# Side-chain chemistry of a minibinder against a Vulcanisaeta CBS-domain protein

This site posed a problem of mixed chemistry: a binder had to cover nonpolar side chains on neighbouring helices while accommodating the charged groups and exposed backbone around them. Burying hydrocarbon is generally favorable, whereas taking water from a polar group is costly unless a new partner replaces it.

The target was a putative signal transduction protein with CBS domains from Vulcanisaeta, possibly only part of the full protein: MSITVDKVIKREPLVINENATIKEAINIMSRENVGLLVIVNNAGKPIGVISERDIIRALARGKDLNAKVTEVGTVGKLVTISPRDSIYKAALLMNDHKIRHLVVMDNDKLRGVISIRDIISEERVVSRLAELAEAKPSEAEAVGAD

The starting design was a helical minibinder of 75 residues: SELFTLKITAFPMIRLIKLYYREQGEEWEAAEEELNAVFDEDDDDEDEEMKRIKRRIKKLAKLLKKLQKKIKAAQ

Predicted complex (target, then binder):
Amino acid sequence: MSITVDKVIKREPLVINENATIKEAINIMSRENVGLLVIVNNAGKPIGVISERDIIRALARGKDLNAKVTEVGTVGKLVTISPRDSIYKAALLMNDHKIRHLVVMDNDKLRGVISIRDIISEERVVSRLAELAEAKPSEAEAVGAD
Amino acid sequence: SELFTLKITAFPMIRLIKLYYREQGEEWEAAEEELNAVFDEDDDDEDEEMKRIKRRIKKLAKLLKKLQKKIKAAQ
Repeated sequence: MSITVDKVIKREPLVINENATIKEAINIMSRENVGLLVIVNNAGKPIGVISERDIIRALARGKDLNAKVTEVGTVGKLVTISPRDSIYKAALLMNDHKIRHLVVMDNDKLRGVISIRDIISEERVVSRLAELAEAKPSEAEAVGAD
Repeated sequence: SELFTLKITAFPMIRLIKLYYREQGEEWEAAEEELNAVFDEDDDDEDEEMKRIKRRIKKLAKLLKKLQKKIKAAQ
């Protein structure tokens, strides 16, 4: 039985308008205690994401607090996942794209954001790893010789 | 195969656990050593490689249990 993304979504996604500054993003992140915001256009459509890491890198490179979220974040092709997808696919996407958050989309609707913390805090992860460690290749069946 | 199943389930999760430990900024050298050991051996005997991987995954399940307690305490 696969643990799906919908099981690890913890909260409603927080958004920020494409015209906002990183100062505004920092204030939201601090107030709401989140590490990522979804950048939306004026129609409310997700177009990107901005993370704490993005902001730290921008400030280190000399950007100031008036820089736009679209200049600092990742805008364009979102790395997204369905609420029906397995958390293993989520892990693969995070590893392959070197990202710590995924935007969850259900039929063009923004459903949430999941983080590494959300995945590894799921109690069934421990149970699943233990099952994989203790499973026998075959029980009473001859086919287990593969 | 069972190894392929682990490569698409357990291994991605182990990599995420490793990233999380680094993100916490704590000294996790023992934990990182155990996590790296899952991936580090190229054993010609698939049965012995699988047994070793399972033993390592069992140790990591115990470590993850401790990590989950820390995550809950921080919430």

All structures and binding effects were computed rather than measured, and may be mistaken. Each step made one change to the reference, the best binder up to that point, and was compared with it.

## 1. K72->A

Binder K72, in helix 3, formed a salt bridge with target E123. K72->A had essentially no effect on predicted binding. Alanine made no lasting contact, so the bridge had probably contributed little, as is common for ion pairs exposed to water. The reference kept lysine.

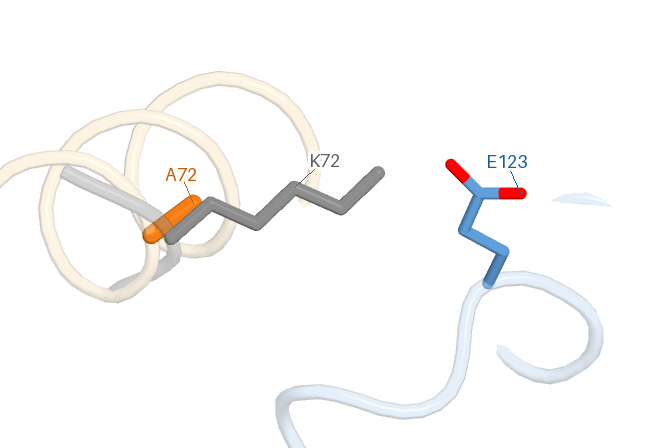
K72->A beside target E123, with the old side chain gray, the new one orange and the target's residues blue. These views use one predicted model apiece and draw its polar contacts as dashes; the text follows the consensus of the predictions, so the two can differ.

## 2. A10->N

Binder A10, in helix 1, only grazed target L129 and L132. The point to note about A10->N was that it weakened the predicted interaction, and it was dropped. The variant could not be placed reliably, but a larger, polar amide may have been a poor neighbour for these leucines.

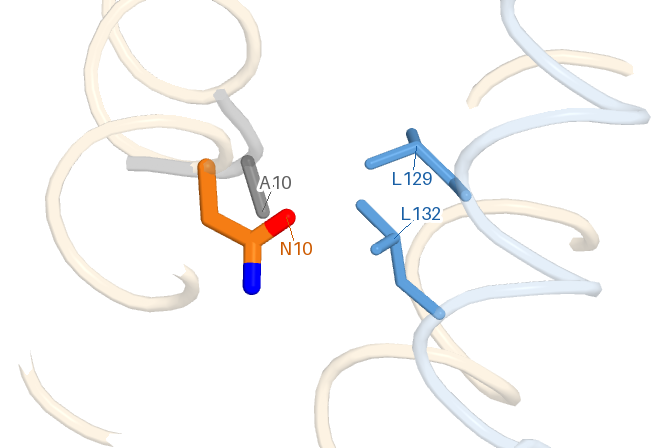
A10->N, laid onto the earlier design's pose, with target L129 and L132.

## 3. T9->M

Binder T9, in helix 1, rested against target Y88. According to the prediction, T9->M made the binder no better or worse at holding the target. Methionine kept Y88 and also reached target R128 and L132. Elsewhere, helix 3 gained contacts while helix 1 lost some, and the effects may have cancelled. Threonine stayed.

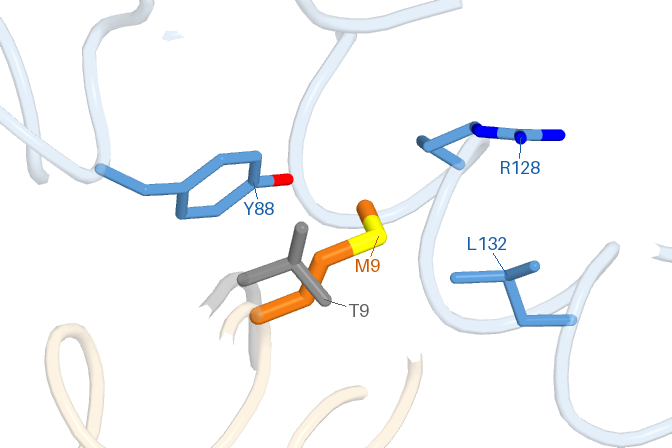
T9->M with target Y88, R128 and L132.

## 4. I71->H

Binder I71, in helix 3, lay against target R117, I120 and S121. For the I71->H variant, predicted affinity stayed about level with the reference, which was retained. Histidine's contacts were uncertain, but the result suggested that this partly polar patch did not strictly require an aliphatic partner.

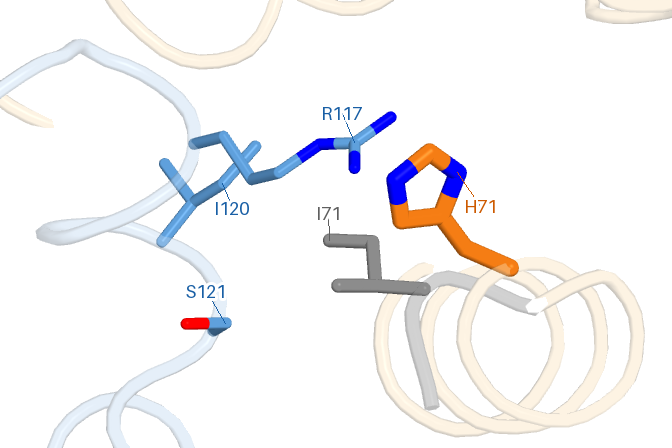
I71->H, laid onto the earlier design's pose, with target R117, I120 and S121.

## 5. Q68->L

Binder Q68, in helix 3, hydrogen-bonded to the backbone of target I120 and E122 and touched S121. If Q68->L were made, the prediction indicated, binding would probably be compromised. No dependable structure emerged, but leucine's side chain cannot form hydrogen bonds, so their loss was the likely cost. Glutamine was kept.

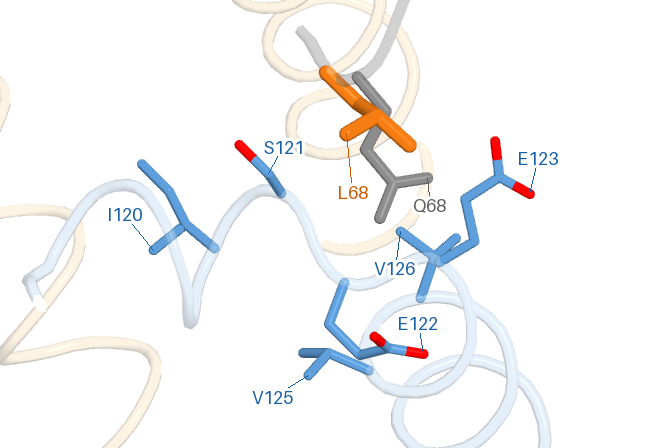
Q68->L with target I120, S121, E122 and their neighbours.

## 6. Q68->F

This change replaced the same glutamine, bonded to the target backbone, with an aromatic ring. Q68->F weakened predicted binding and was set aside. Where the ring would sit was unclear. Together with the leucine result, this suggested that nonpolar bulk could not make up for the amide's hydrogen bonds.

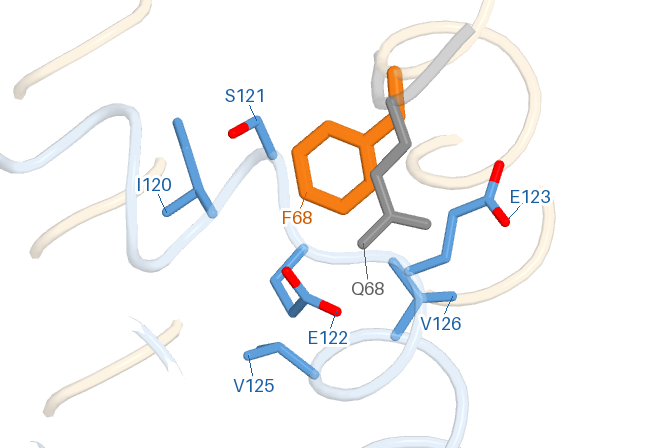
Q68->F with target I120 through E123, V125 and V126.

## 7. I71->Q

Binder I71, against target R117, I120 and S121, was exchanged for a neutral amide. What mattered about I71->Q was that it left the predicted interaction much as it was, so isoleucine remained. Although its geometry was unresolved, glutamine, like histidine, implied some tolerance for polarity here.

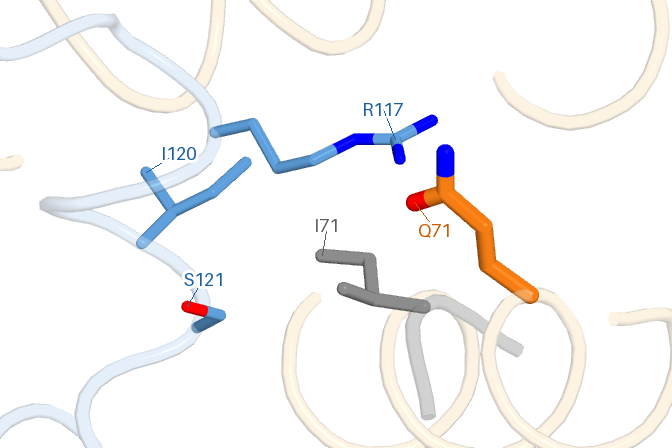
I71->Q, laid onto the earlier design's pose, with target R117, I120 and S121.

## 8. P12->F

Binder P12 sat within helix 1 and touched target A91 and L92. According to the prediction, P12->F made the binder better at holding the target, and the variant became the reference.

The ring settled against target I87, Y88 and L129, and the binder shifted. Its T9 moved from target Y88 to L132, its M13 traded target Y88 and I119 for L129, and its R15 reached target A91. Phenylalanine probably buried more nonpolar surface, and removing proline, which lacks a backbone NH, may also have steadied the helix.

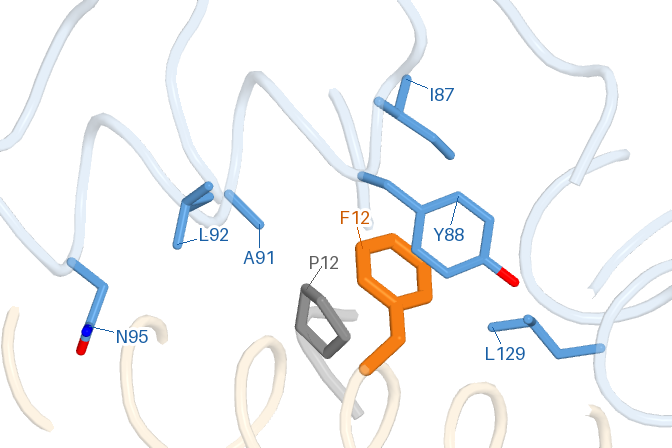
P12->F with target I87, Y88, A91, L92, N95 and L129.

## 9. A74->L

Binder A74, near the end of helix 3, had no persistent contact with the target. For the A74->L variant, predicted affinity fell relative to the reference, and alanine was retained. No reliable arrangement was obtained, and the contacts did not explain the loss.

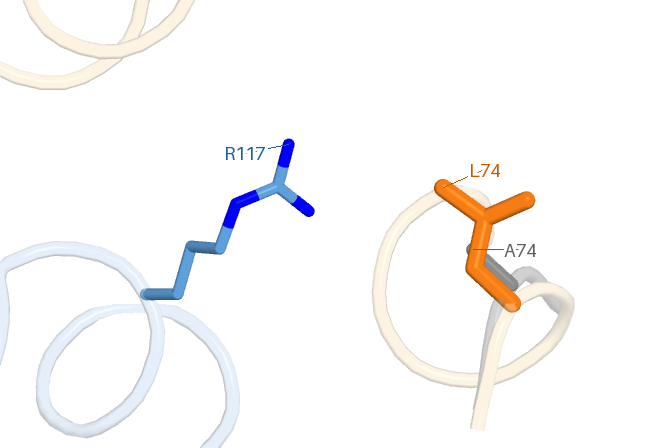
A74->L with target R117.

## 10. E2->F

Binder E2, at the start of helix 1, just brushed target A135 and P137. With E2->F made, binding was expected to improve, and the change was carried forward. Phenylalanine lay against target P137 and A140, while binder K54 gained a hydrogen bond to the backbone of target A135. Proline and alanine offered a nonpolar surface that probably suited a ring better than a carboxylate.

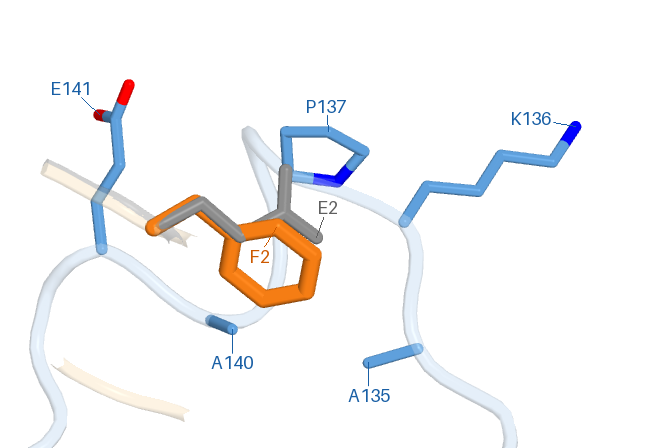
E2->F with target A135, K136, P137, A140 and E141.

## 11. R22->Q

Binder R22, in helix 1, hydrogen-bonded to the backbone of target M94 and I99 and leaned on K98. R22->Q weakened predicted binding and was not adopted. Glutamine made only glancing contact with target R100. It was probably too short to reach the backbone carbonyls that arginine had engaged.

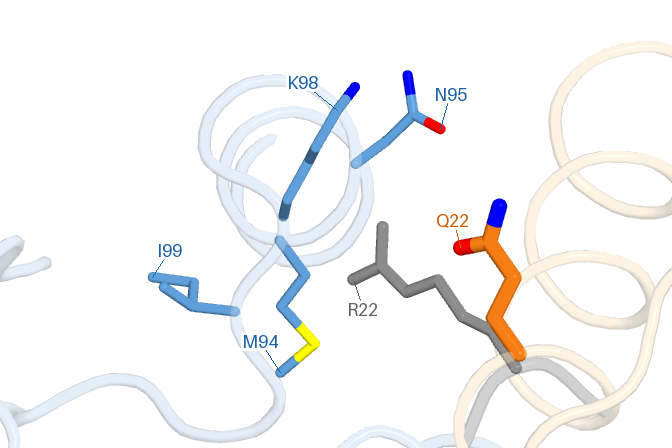
R22->Q with target M94, N95, K98 and I99.

## 12. L19->W

Binder L19, in helix 1, nestled among target A91, M94, N95 and I116. The thing to know about L19->W was that it greatly weakened the predicted interaction. The complex could not be modelled with confidence, but the indole was plausibly too large for a space that leucine already filled. Leucine stayed.

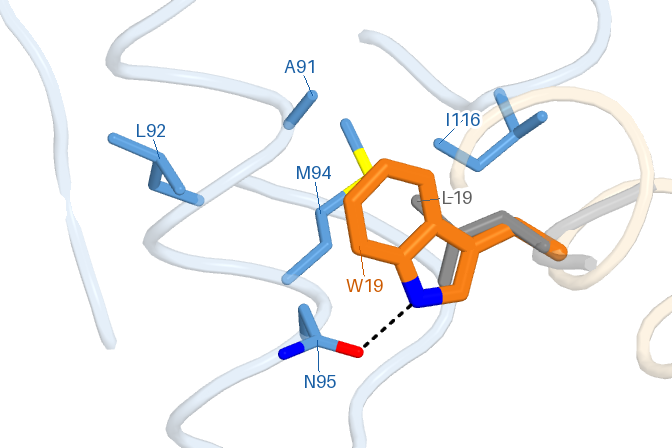
L19->W with target A91, L92, M94, N95 and I116.

## 13. F2->Y

This change added a hydroxyl to binder F2, which rested on target P137 and A140. By the prediction, F2->Y left the binder about as good at holding the target. Tyrosine kept P137 and hydrogen-bonded to the backbone of target A133. However, binder T9 lost target L132 and binder K54 lost its bond to target A135, perhaps offsetting the gain. The reference kept phenylalanine.

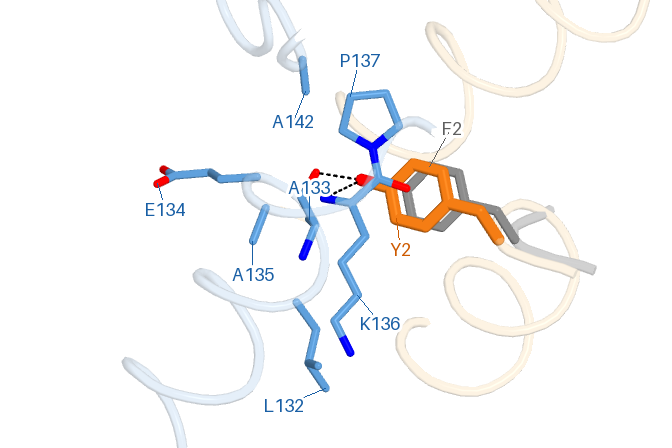
F2->Y with target L132 through P137 and A142.

## 14. I71->E

Binder I71 now touched target R117 and I120. For the I71->E variant, predicted affinity fell far below that of the reference, and the change was rejected. No trustworthy structure showed why. Since histidine and glutamine had been tolerated, albeit in an earlier reference, the negative charge was the likely cause. Dehydrating a carboxylate beside target I120 may have cost more than R117 could repay.

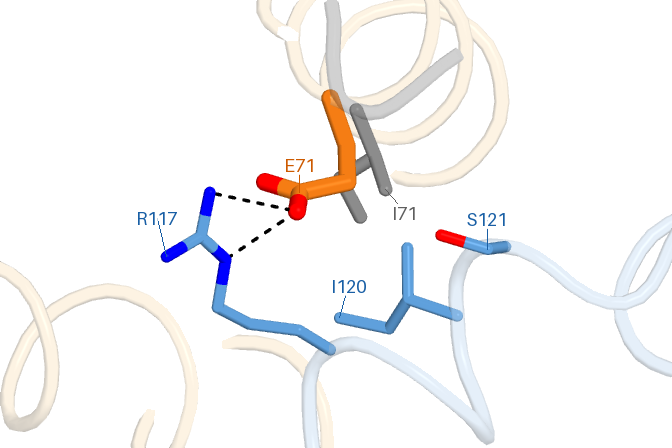
I71->E with target R117, I120 and S121.

## 15. Y20->F

Binder Y20, in helix 1, lay against target I120. If Y20->F were made, binding would be expected to suffer, so tyrosine was retained. Phenylalanine still touched I120, leaving the result unexplained by the contacts, although the hydroxyl apparently contributed something.

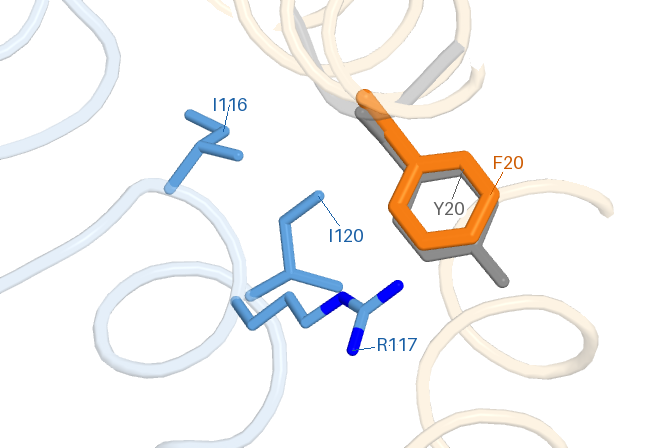
Y20->F with target I116, R117 and I120.

## 16. F12->Y

Binder F12 sat among target I87, Y88, A91 and L129. F12->Y sharply weakened predicted binding and was discarded. The variant's placement was uncertain, but its hydroxyl may have been forced into a snug, nonpolar space with no hydrogen-bond partner.

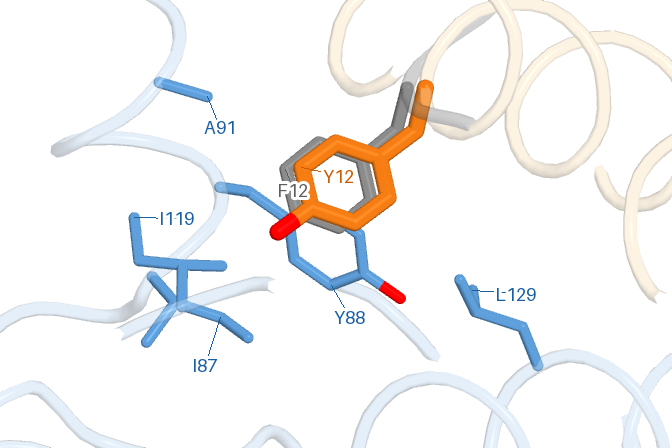
F12->Y with target I87, Y88, A91, I119 and L129.

## 17. R15->L

Binder R15, in helix 1, lay across target A91, L92 and N95. The point to note about R15->L was that it greatly strengthened the predicted interaction, making this variant the reference.

Leucine touched the same residues, probably covering the largely nonpolar patch without the cost of partly burying a charge. Binder F11 also reached target Y88, binder K18 hydrogen-bonded to target N95, and binder Q68 pressed against target I120, while binder L16 lost target I116.

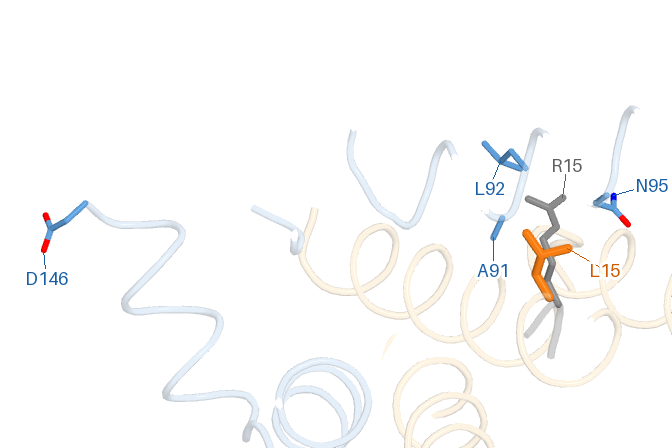
R15->L with target A91, L92, N95 and D146.

## 18. L19->H

Binder L19 still contacted target A91, M94, N95 and I116. According to the prediction, L19->H made the binder far worse at holding the target, and leucine was kept. Histidine's contacts could not be established. Like tryptophan, it brought a flat, rigid ring with a polar nitrogen to a space that seemed to favor an aliphatic shape.

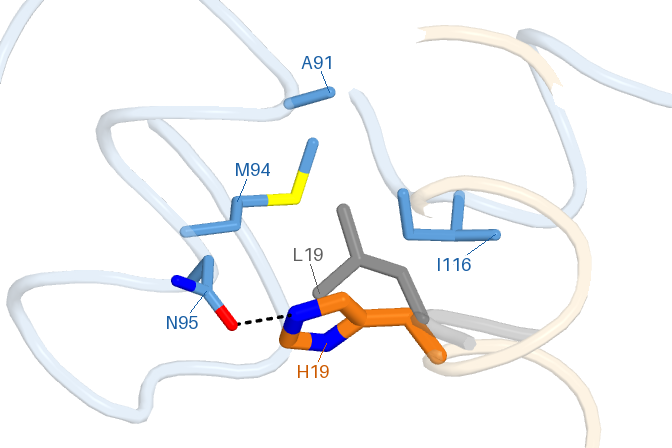
L19->H with target A91, M94, N95 and I116.

## The resulting design

The best design was the variant from step 17, which combined E2->F, P12->F and R15->L and was predicted to bind far better than the start. Its interface was modelled with confidence.

Final sequence: SFLFTLKITAFFMILLIKLYYREQGEEWEAAEEELNAVFDEDDDDEDEEMKRIKRRIKKLAKLLKKLQKKIKAAQ

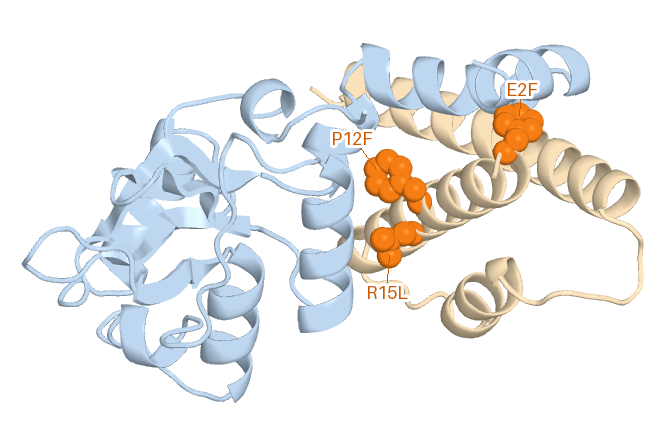
The whole final complex, with the target pale blue, the binder pale orange and the side chains from E2->F, P12->F and R15->L as orange spheres.

## What the target wanted from a binder

The predictions favored a nonpolar face on binder helix 1: phenylalanine at 12 against target I87, Y88 and L129, leucine at 15 over target A91 and L92, and leucine at 19 beside target M94 and I116. Binder position 2 accepted either phenylalanine or tyrosine, while position 20 preferred tyrosine.

Around that face, they favored side chains that hydrogen-bonded to the target backbone, namely binder R22 to target M94 and I99, and binder Q68 to target I120 and E122. Binder positions 9, 71 and 72 were more forgiving, and neither the extra contacts at 9 nor the salt bridge at 72 brought a clear predicted benefit.

The binder substitutions to avoid, by these predictions, were above all tyrosine at 12, tryptophan or histidine at 19, and glutamate at 71. Less severe losses came from asparagine at 10, phenylalanine at 20, glutamine at 22, leucine or phenylalanine at 68, and leucine at 74.